User: The target is a multi-sensor hybrid histidine kinase from Pseudomonadota.

Target sequence: MSDADLNLLPLIDDEVIVELRDVMEDGFAELINIFLQDLPVQIEQLQGAIAQGNADDLYRVAHKLKSGCGSIGAPRLTELVRRLEQAGRQKTLEGAVELLRQAETVAGETVAGLQAQLN

Starting nanobody, numbered sequentially: QVQLVESGGGLAKPGGSLRLSCVATGTSISFFLLGWYRQAPGKDRELVAEIILNGGTEYADSVKGRFTISRDDAKNAVYLQMSDLKSEDTAVYYCNIIRLWPGAVDVDEDEYWGQGTRVTVSS

Predicted structure:
Amino acid sequence: MSDADLNLLPLIDDEVIVELRDVMEDGFAELINIFLQDLPVQIEQLQGAIAQGNADDLYRVAHKLKSGCGSIGAPRLTELVRRLEQAGRQKTLEGAVELLRQAETVAGETVAGLQAQLN
Amino acid sequence: QVQLVESGGGLAKPGGSLRLSCVATGTSISFFLLGWYRQAPGKDRELVAEIILNGGTEYADSVKGRFTISRDDAKNAVYLQMSDLKSEDTAVYYCNIIRLWPGAVDVDEDEYWGQGTRVTVSS
Repeated sequence: MSDADLNLLPLIDDEVIVELRDVMEDGFAELINIFLQDLPVQIEQLQGAIAQGNADDLYRVAHKLKSGCGSIGAPRLTELVRRLEQAGRQKTLEGAVELLRQAETVAGETVAGLQAQLN
Repeated sequence: QVQLVESGGGLAKPGGSLRLSCVATGTSISFFLLGWYRQAPGKDRELVAEIILNGGTEYADSVKGRFTISRDDAKNAVYLQMSDLKSEDTAVYYCNIIRLWPGAVDVDEDEYWGQGTRVTVSS
């Protein structure tokens, strides 16, 4: 896995945000808030799957979260979750704890970036 | 009641084309992850293609460049255009949708599968 490629990805994809504002109009703030409310729960589910050694659950939770992150315009977090998804798919959980730690750090930065979109 | 109805399967020759359709009723597909999976005889079900709200796609390596997933939210439908078909593409193809908003809802209420449409590629 290449950490150098991760840092080239922005935390927030401004083009996705602009499109979401246009499509969602008055619903934009609600969409952001729903994502922000869901994110810590999904991260806890990733932690639980890793702690239990449950690769299938890790894959399933990461697959959904990856898609949600991509849809909201969070490419850096998307990439970290994609690596967790890959770990679950390949049943290679060594290193997944560190990937999750990195994902938690980037998630905090992403939360701040998304909250800024709400004024 | 959410239901997914696949169509467009059938018999094709190698190098041929088919277009699969999946029409959803009982929900709007706008806030779902939309996908096609397939299961060959004696094999596990595998992801073929997925598409998200902003049009981003993902494909299995075995179908890249040959298959195209698309969505039509006005028709509540997702499609799989299959070109340059090969015998290894023979399988039952399943439509799958996964609710993204809200993402923390019970998984039994968040994911739906169609009944499948059979694709056979033979010379």

Reply: All structures and binding effects here are computational predictions, with no experimental measurements behind them.

User: In the first trial, does L33→G make the nanobody a weaker binder?

Reply: Yes, it is predicted to be weaker, so the starting design remains the baseline. L33 in CDR1 packs against the target's H63 and S67, and glycine has no side chain to do so. The binder's Y37 and I98 pick up H63, but apparently cannot make up for the missing leucine.

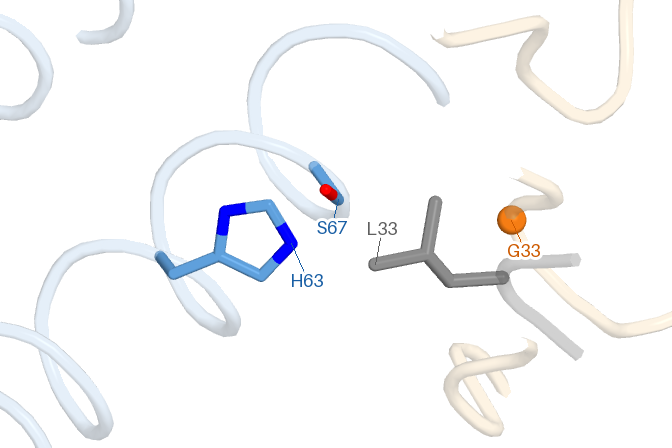
L33→G beside the target's H63 and S67, with the old side chain gray, the new one orange and target residues blue. Throughout, dashed lines are the polar contacts of just the one model drawn; some don't hold up in repeat predictions, and the text doesn't count them.

User: How would F31→W change engagement with the target?

Reply: Predicted engagement is about the same, and the baseline stays. Either aromatic side chain at this CDR1 position rests on the target's M24, so the larger ring seems to add nothing useful.

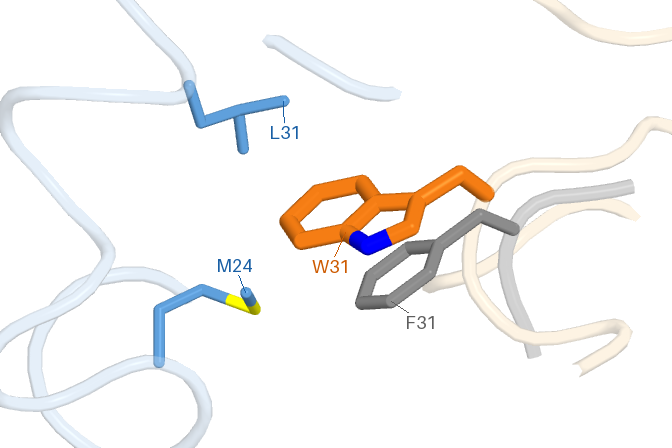
F31→W with the target's M24 and L31.

User: Should I expect W101→Q/G103→W to leave binding intact, or change it?

Reply: Expect a large change for the worse. In the baseline's CDR3, W101 lies against the target's L31, F35, G68 and S71, while the backbone of G103 hydrogen-bonds to the target's D38. The variant cannot be placed reliably on the target. Putting polar glutamine on a largely nonpolar patch is a plausible cause, but bulk at 103 could also contribute.

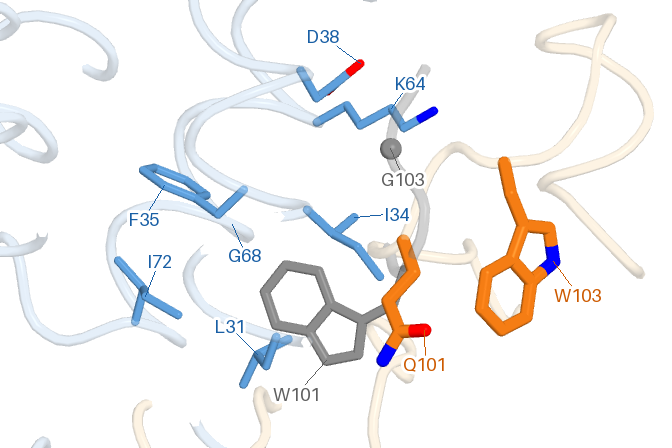
W101→Q/G103→W with target residues including L31, F35, D38 and G68.

User: Can E58→D/P102→M be regarded as beneficial?

Reply: No, the pair is predicted to be inconsequential and is not kept. E58 in CDR2 forms a salt bridge with the target's K66, which the shorter aspartate hardly reaches. In CDR3, P102 only grazes the target's I34 and D38, whereas M102 hydrogen-bonds to D38 through its backbone. The loss and gain may cancel, or both may be minor.

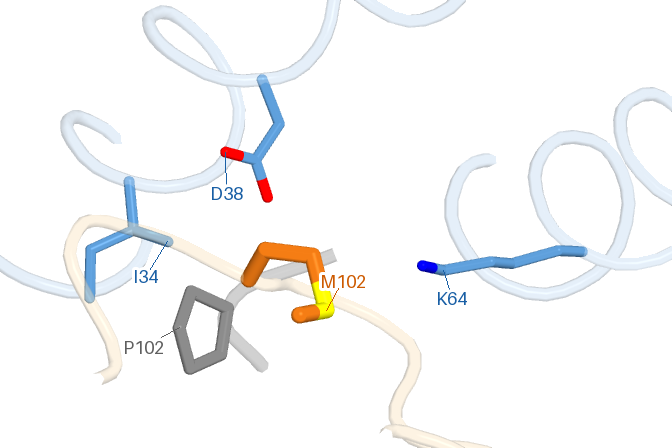
P102→M with the target's I34, D38 and K64.

User: Were the binder to carry I52→V/L100→E, how would it fare against the baseline?

Reply: Likely worse, so the baseline holds. I52 in CDR2 covers the target's S67, G70 and S71, but the smaller valine keeps only S67. L100 in CDR3 packs against the target's S67 and G68; glutamate gives up G68 and hydrogen-bonds to S67 and S71. Reduced packing or the cost of burying a charge could be responsible, and this trial cannot separate them.

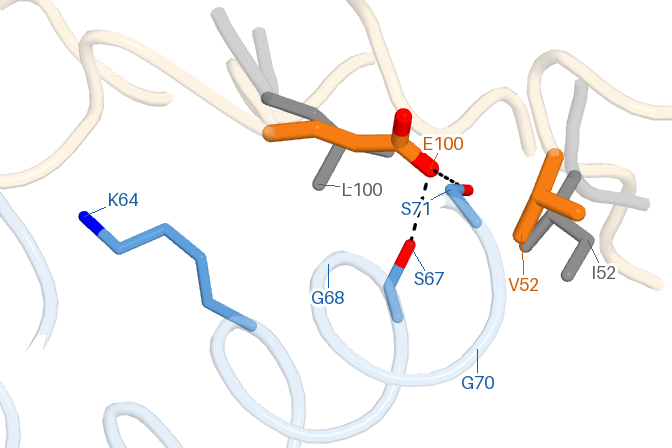
I52→V/L100→E with target residues including S67, G68, G70 and S71.

User: Does S30→K weaken binding?

Reply: No, predicted binding is stronger, and this variant becomes the baseline. S30 in CDR1 has no stable contact with the target, while the longer lysine just brushes the target's V23. So faint a contact does not really explain the gain.

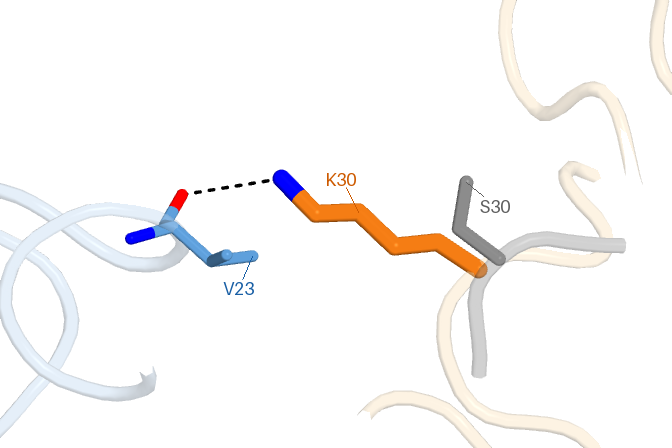
S30→K near the target's V23.

User: How would W101→V change engagement?

Reply: It greatly weakens predicted engagement and is dropped. The tryptophan spans the target's L31, I34, F35, G68 and S71, and with valine no dependable bound arrangement emerges. This substitution comes alone, so it shows that the design relies on W101. Valine is also hydrophobic, which suggests that the patch needs a broad side chain as well as a nonpolar one.

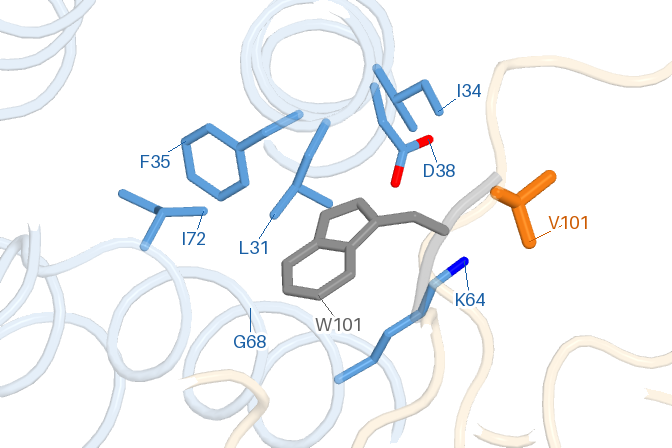
W101→V with target residues including L31, I34, F35 and G68.

User: Should I expect L33→W to preserve binding or alter it?

Reply: Expect it to be far worse, leaving the baseline in place. Like leucine, tryptophan packs against the target's H63 and S67, and it adds a hydrogen bond to S67. However, the binder's E50 loses its hydrogen bond to H63, and its E58 loses the salt bridge to the target's K66. The bulky ring may push this part of the interface apart. Together with the glycine result, that points to a medium-sized side chain at 33.

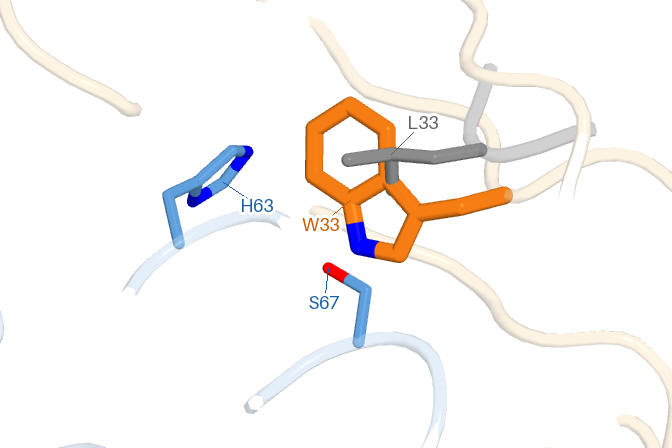
L33→W beside the target's H63 and S67.

User: Can N54→T be regarded as beneficial?

Reply: Yes, the predicted benefit is large, and it gives a new baseline. N54 in CDR2 hydrogen-bonds to the backbone of the target's G70. Threonine bonds to the backbone of S71 instead and also packs against the target's V16, E19 and L20. Having both a hydroxyl and a methyl group probably lets it serve the polar backbone and the nonpolar surface together.

Elsewhere, the binder's L53, G103 and A104 gain contacts with the target's M24, K64 and V41, respectively, while its V105 loses a backbone hydrogen bond to the target's Q45.

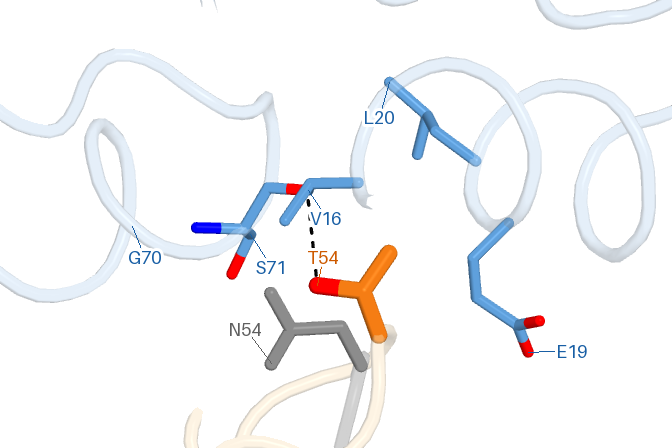
N54→T with the target's V16, E19, L20, G70 and S71.

User: Were the binder to carry L100→Y, how would it compare with that baseline?

Reply: Likely worse, so leucine stays. L100 now packs against the target's K64 and S67. Tyrosine keeps both, extends to G68 and S71, and hydrogen-bonds to S71, but the binder's L53 comes away from the target's M24. The larger side chain may shift how the nanobody sits, at a cost that outweighs its added contacts.

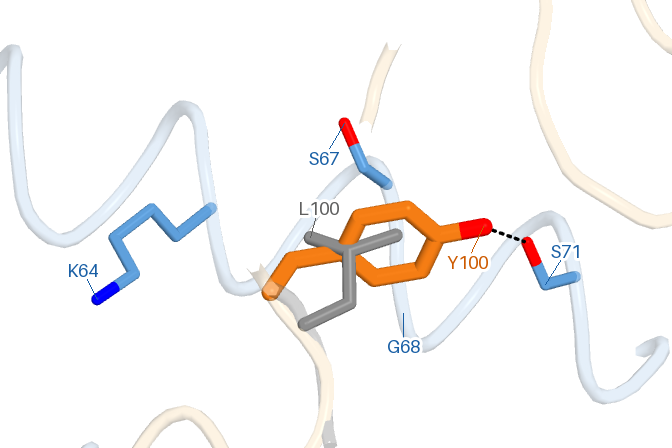
L100→Y with the target's K64, S67, G68 and S71.

User: Does W101→Y/P102→E make it a weaker binder?

Reply: Yes, the prediction is weaker, and the baseline is unchanged. Tyrosine retains the target's L31 and F35 and hydrogen-bonds to the backbone of G68, but gives up I34 and S71. E102 makes a backbone hydrogen bond to the target's D38, while the binder's G103 loses its bonds to D38 and K64, and A104 leaves the target's V41. The smaller ring, or a negative charge near D38, may unsettle CDR3; neither is tested alone.

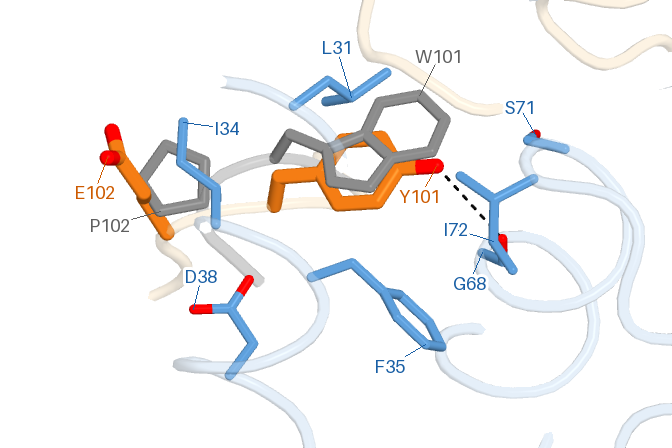
W101→Y/P102→E with target residues including L31, I34, F35, D38 and G68.

User: How would T54→I affect engagement?

Reply: It sharply weakens predicted engagement, so threonine is retained. Isoleucine still touches the target's E19 and L20, but loses V16 and has no hydroxyl to bond with the S71 backbone. Its binder neighbors suffer too: I52 parts from the target's S67 and G70, and L53 from M24. With asparagine also inferior, the site seems to favor a compact residue that can both pack and hydrogen-bond.

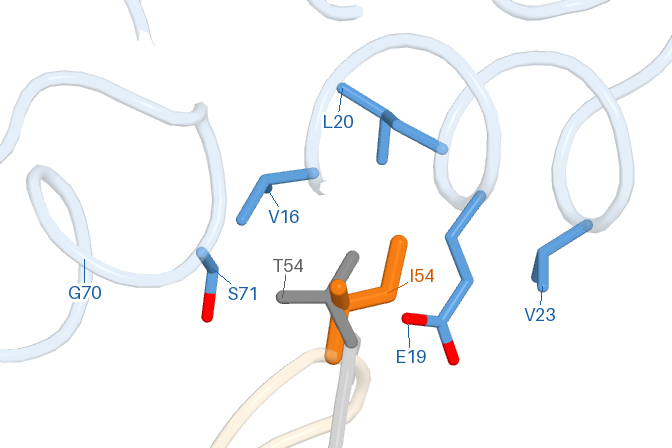
T54→I with target residues including V16, E19, L20 and S71.

User: Should I expect A104→L to leave binding intact, or change it?

Reply: Expect it to stay essentially intact, and the baseline keeps alanine. A104 in CDR3 touches the target's V41, while leucine finds no lasting contact. That contact therefore appears dispensable.

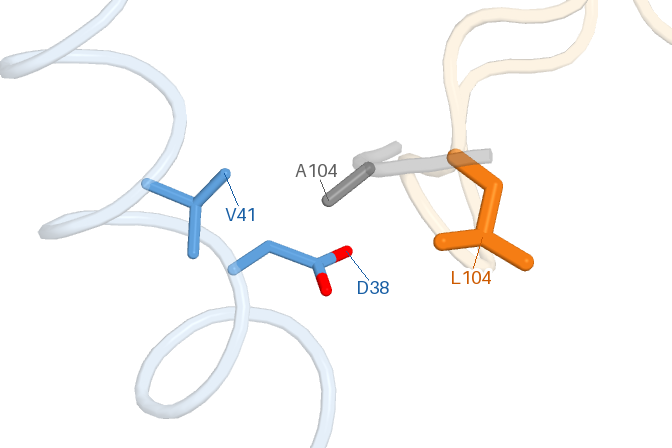
A104→L near the target's D38 and V41.

User: Can F31→I/R99→D be regarded as beneficial?

Reply: Yes, the pair is predicted to help, and both substitutions enter the baseline. Isoleucine packs against the target's M24, as phenylalanine does. At 99 in CDR3, arginine and aspartate alike only skim the target's K64, though a negative charge may be more welcome near that lysine.

The binder's L53 and P102 gain packing with the target's L20 and D38, while its L33, W101 and G103 lose contacts with H63, I34 and D38, respectively. These mixed shifts give no clear explanation, and neither substitution can be credited individually.

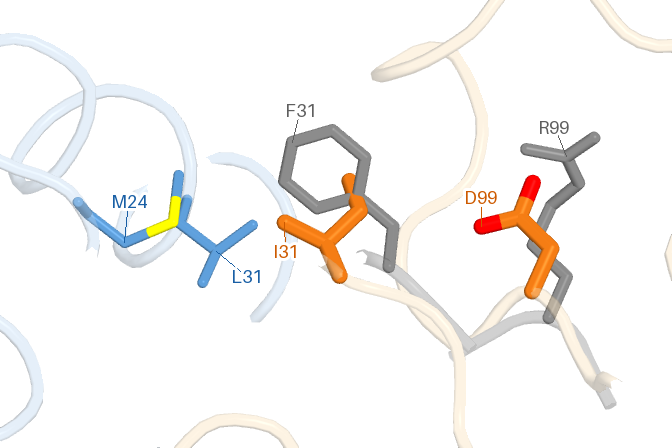
F31→I/R99→D, with the target's M24 and L31 drawn.

User: Were the binder to carry K30→I/I31→L, how would it fare?

Reply: Likely worse than the baseline, which stands. By now K30 packs against the target's V23 and hydrogen-bonds to its backbone, and isoleucine does neither. Leucine at binder position 31 keeps the target's M24 and reaches the target's L31, while the binder's W101 loses the target's G68. Losing the lysine is a reasonable suspect, given its earlier benefit, but the leucine may share the blame.

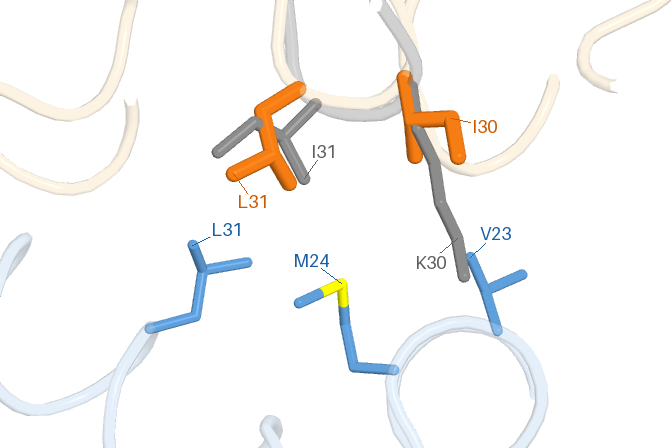
K30→I/I31→L with the target's V23, M24 and L31.

User: Does L100→N weaken binding?

Reply: Yes, predicted binding is much weaker, and the substitution is discarded. Asparagine stays against the target's K64 but trades packing on S67 for a hydrogen bond. The binder's P102 loses the target's D38, and new contacts from its E50 to K66 and T54 to S71 do not compensate. Glutamate, tyrosine and asparagine at 100 all hydrogen-bond to a target serine, yet all appear in poorer designs, suggesting that leucine's nonpolar fit is worth more.

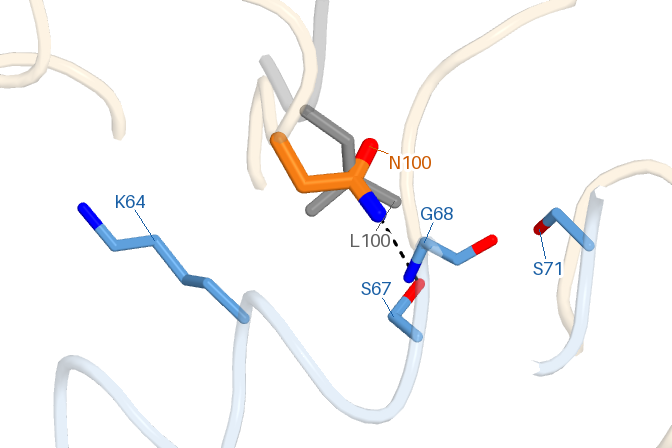
L100→N with the target's K64, S67, G68 and S71.

User: Which design is best overall, and what does this target want from a binder?

Reply: The best carries S30→K/F31→I/N54→T/R99→D. It is predicted to bind far better than the starting design, with a confidently modelled interface.

Final sequence: QVQLVESGGGLAKPGGSLRLSCVATGTSIKIFLLGWYRQAPGKDRELVAEIILTGGTEYADSVKGRFTISRDDAKNAVYLQMSDLKSEDTAVYYCNIIDLWPGAVDVDEDEYWGQGTRVTVSS

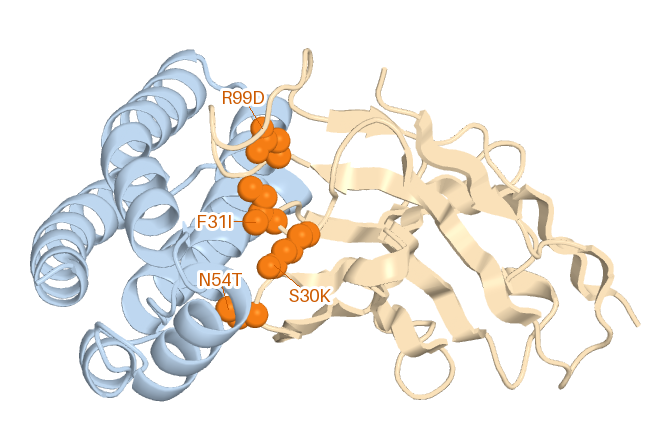
The final complex, with the target pale blue, the binder pale orange and side chains that differ from the start as orange spheres.

The predictions favor a broad aromatic side chain, tryptophan, at binder position 101, covering the target's helical surface at L31, F35, G68, S71 and I72. At 54 they favor threonine, which packs against the target's V16, E19 and L20 while bonding to the S71 backbone. Medium-sized nonpolar residues suit the area around the target's S67: leucine at 33 and 100 and, less certainly, isoleucine at 52.

Lysine is favored at 30, beside the target's V23, and a hydrophobic residue at 31 meets M24, with I31 and D99 supported only as a pair. The binder's E50, E58 and D110 supply polar partners for the target's H63, K66 and K64, though their individual worth is untested.

The predictions argue against shrinking 101, putting glycine or tryptophan at 33, losing the hydroxyl at 54, or introducing polar groups at 100. On this target, an added hydrogen bond seems a poor exchange for a side chain that already fits.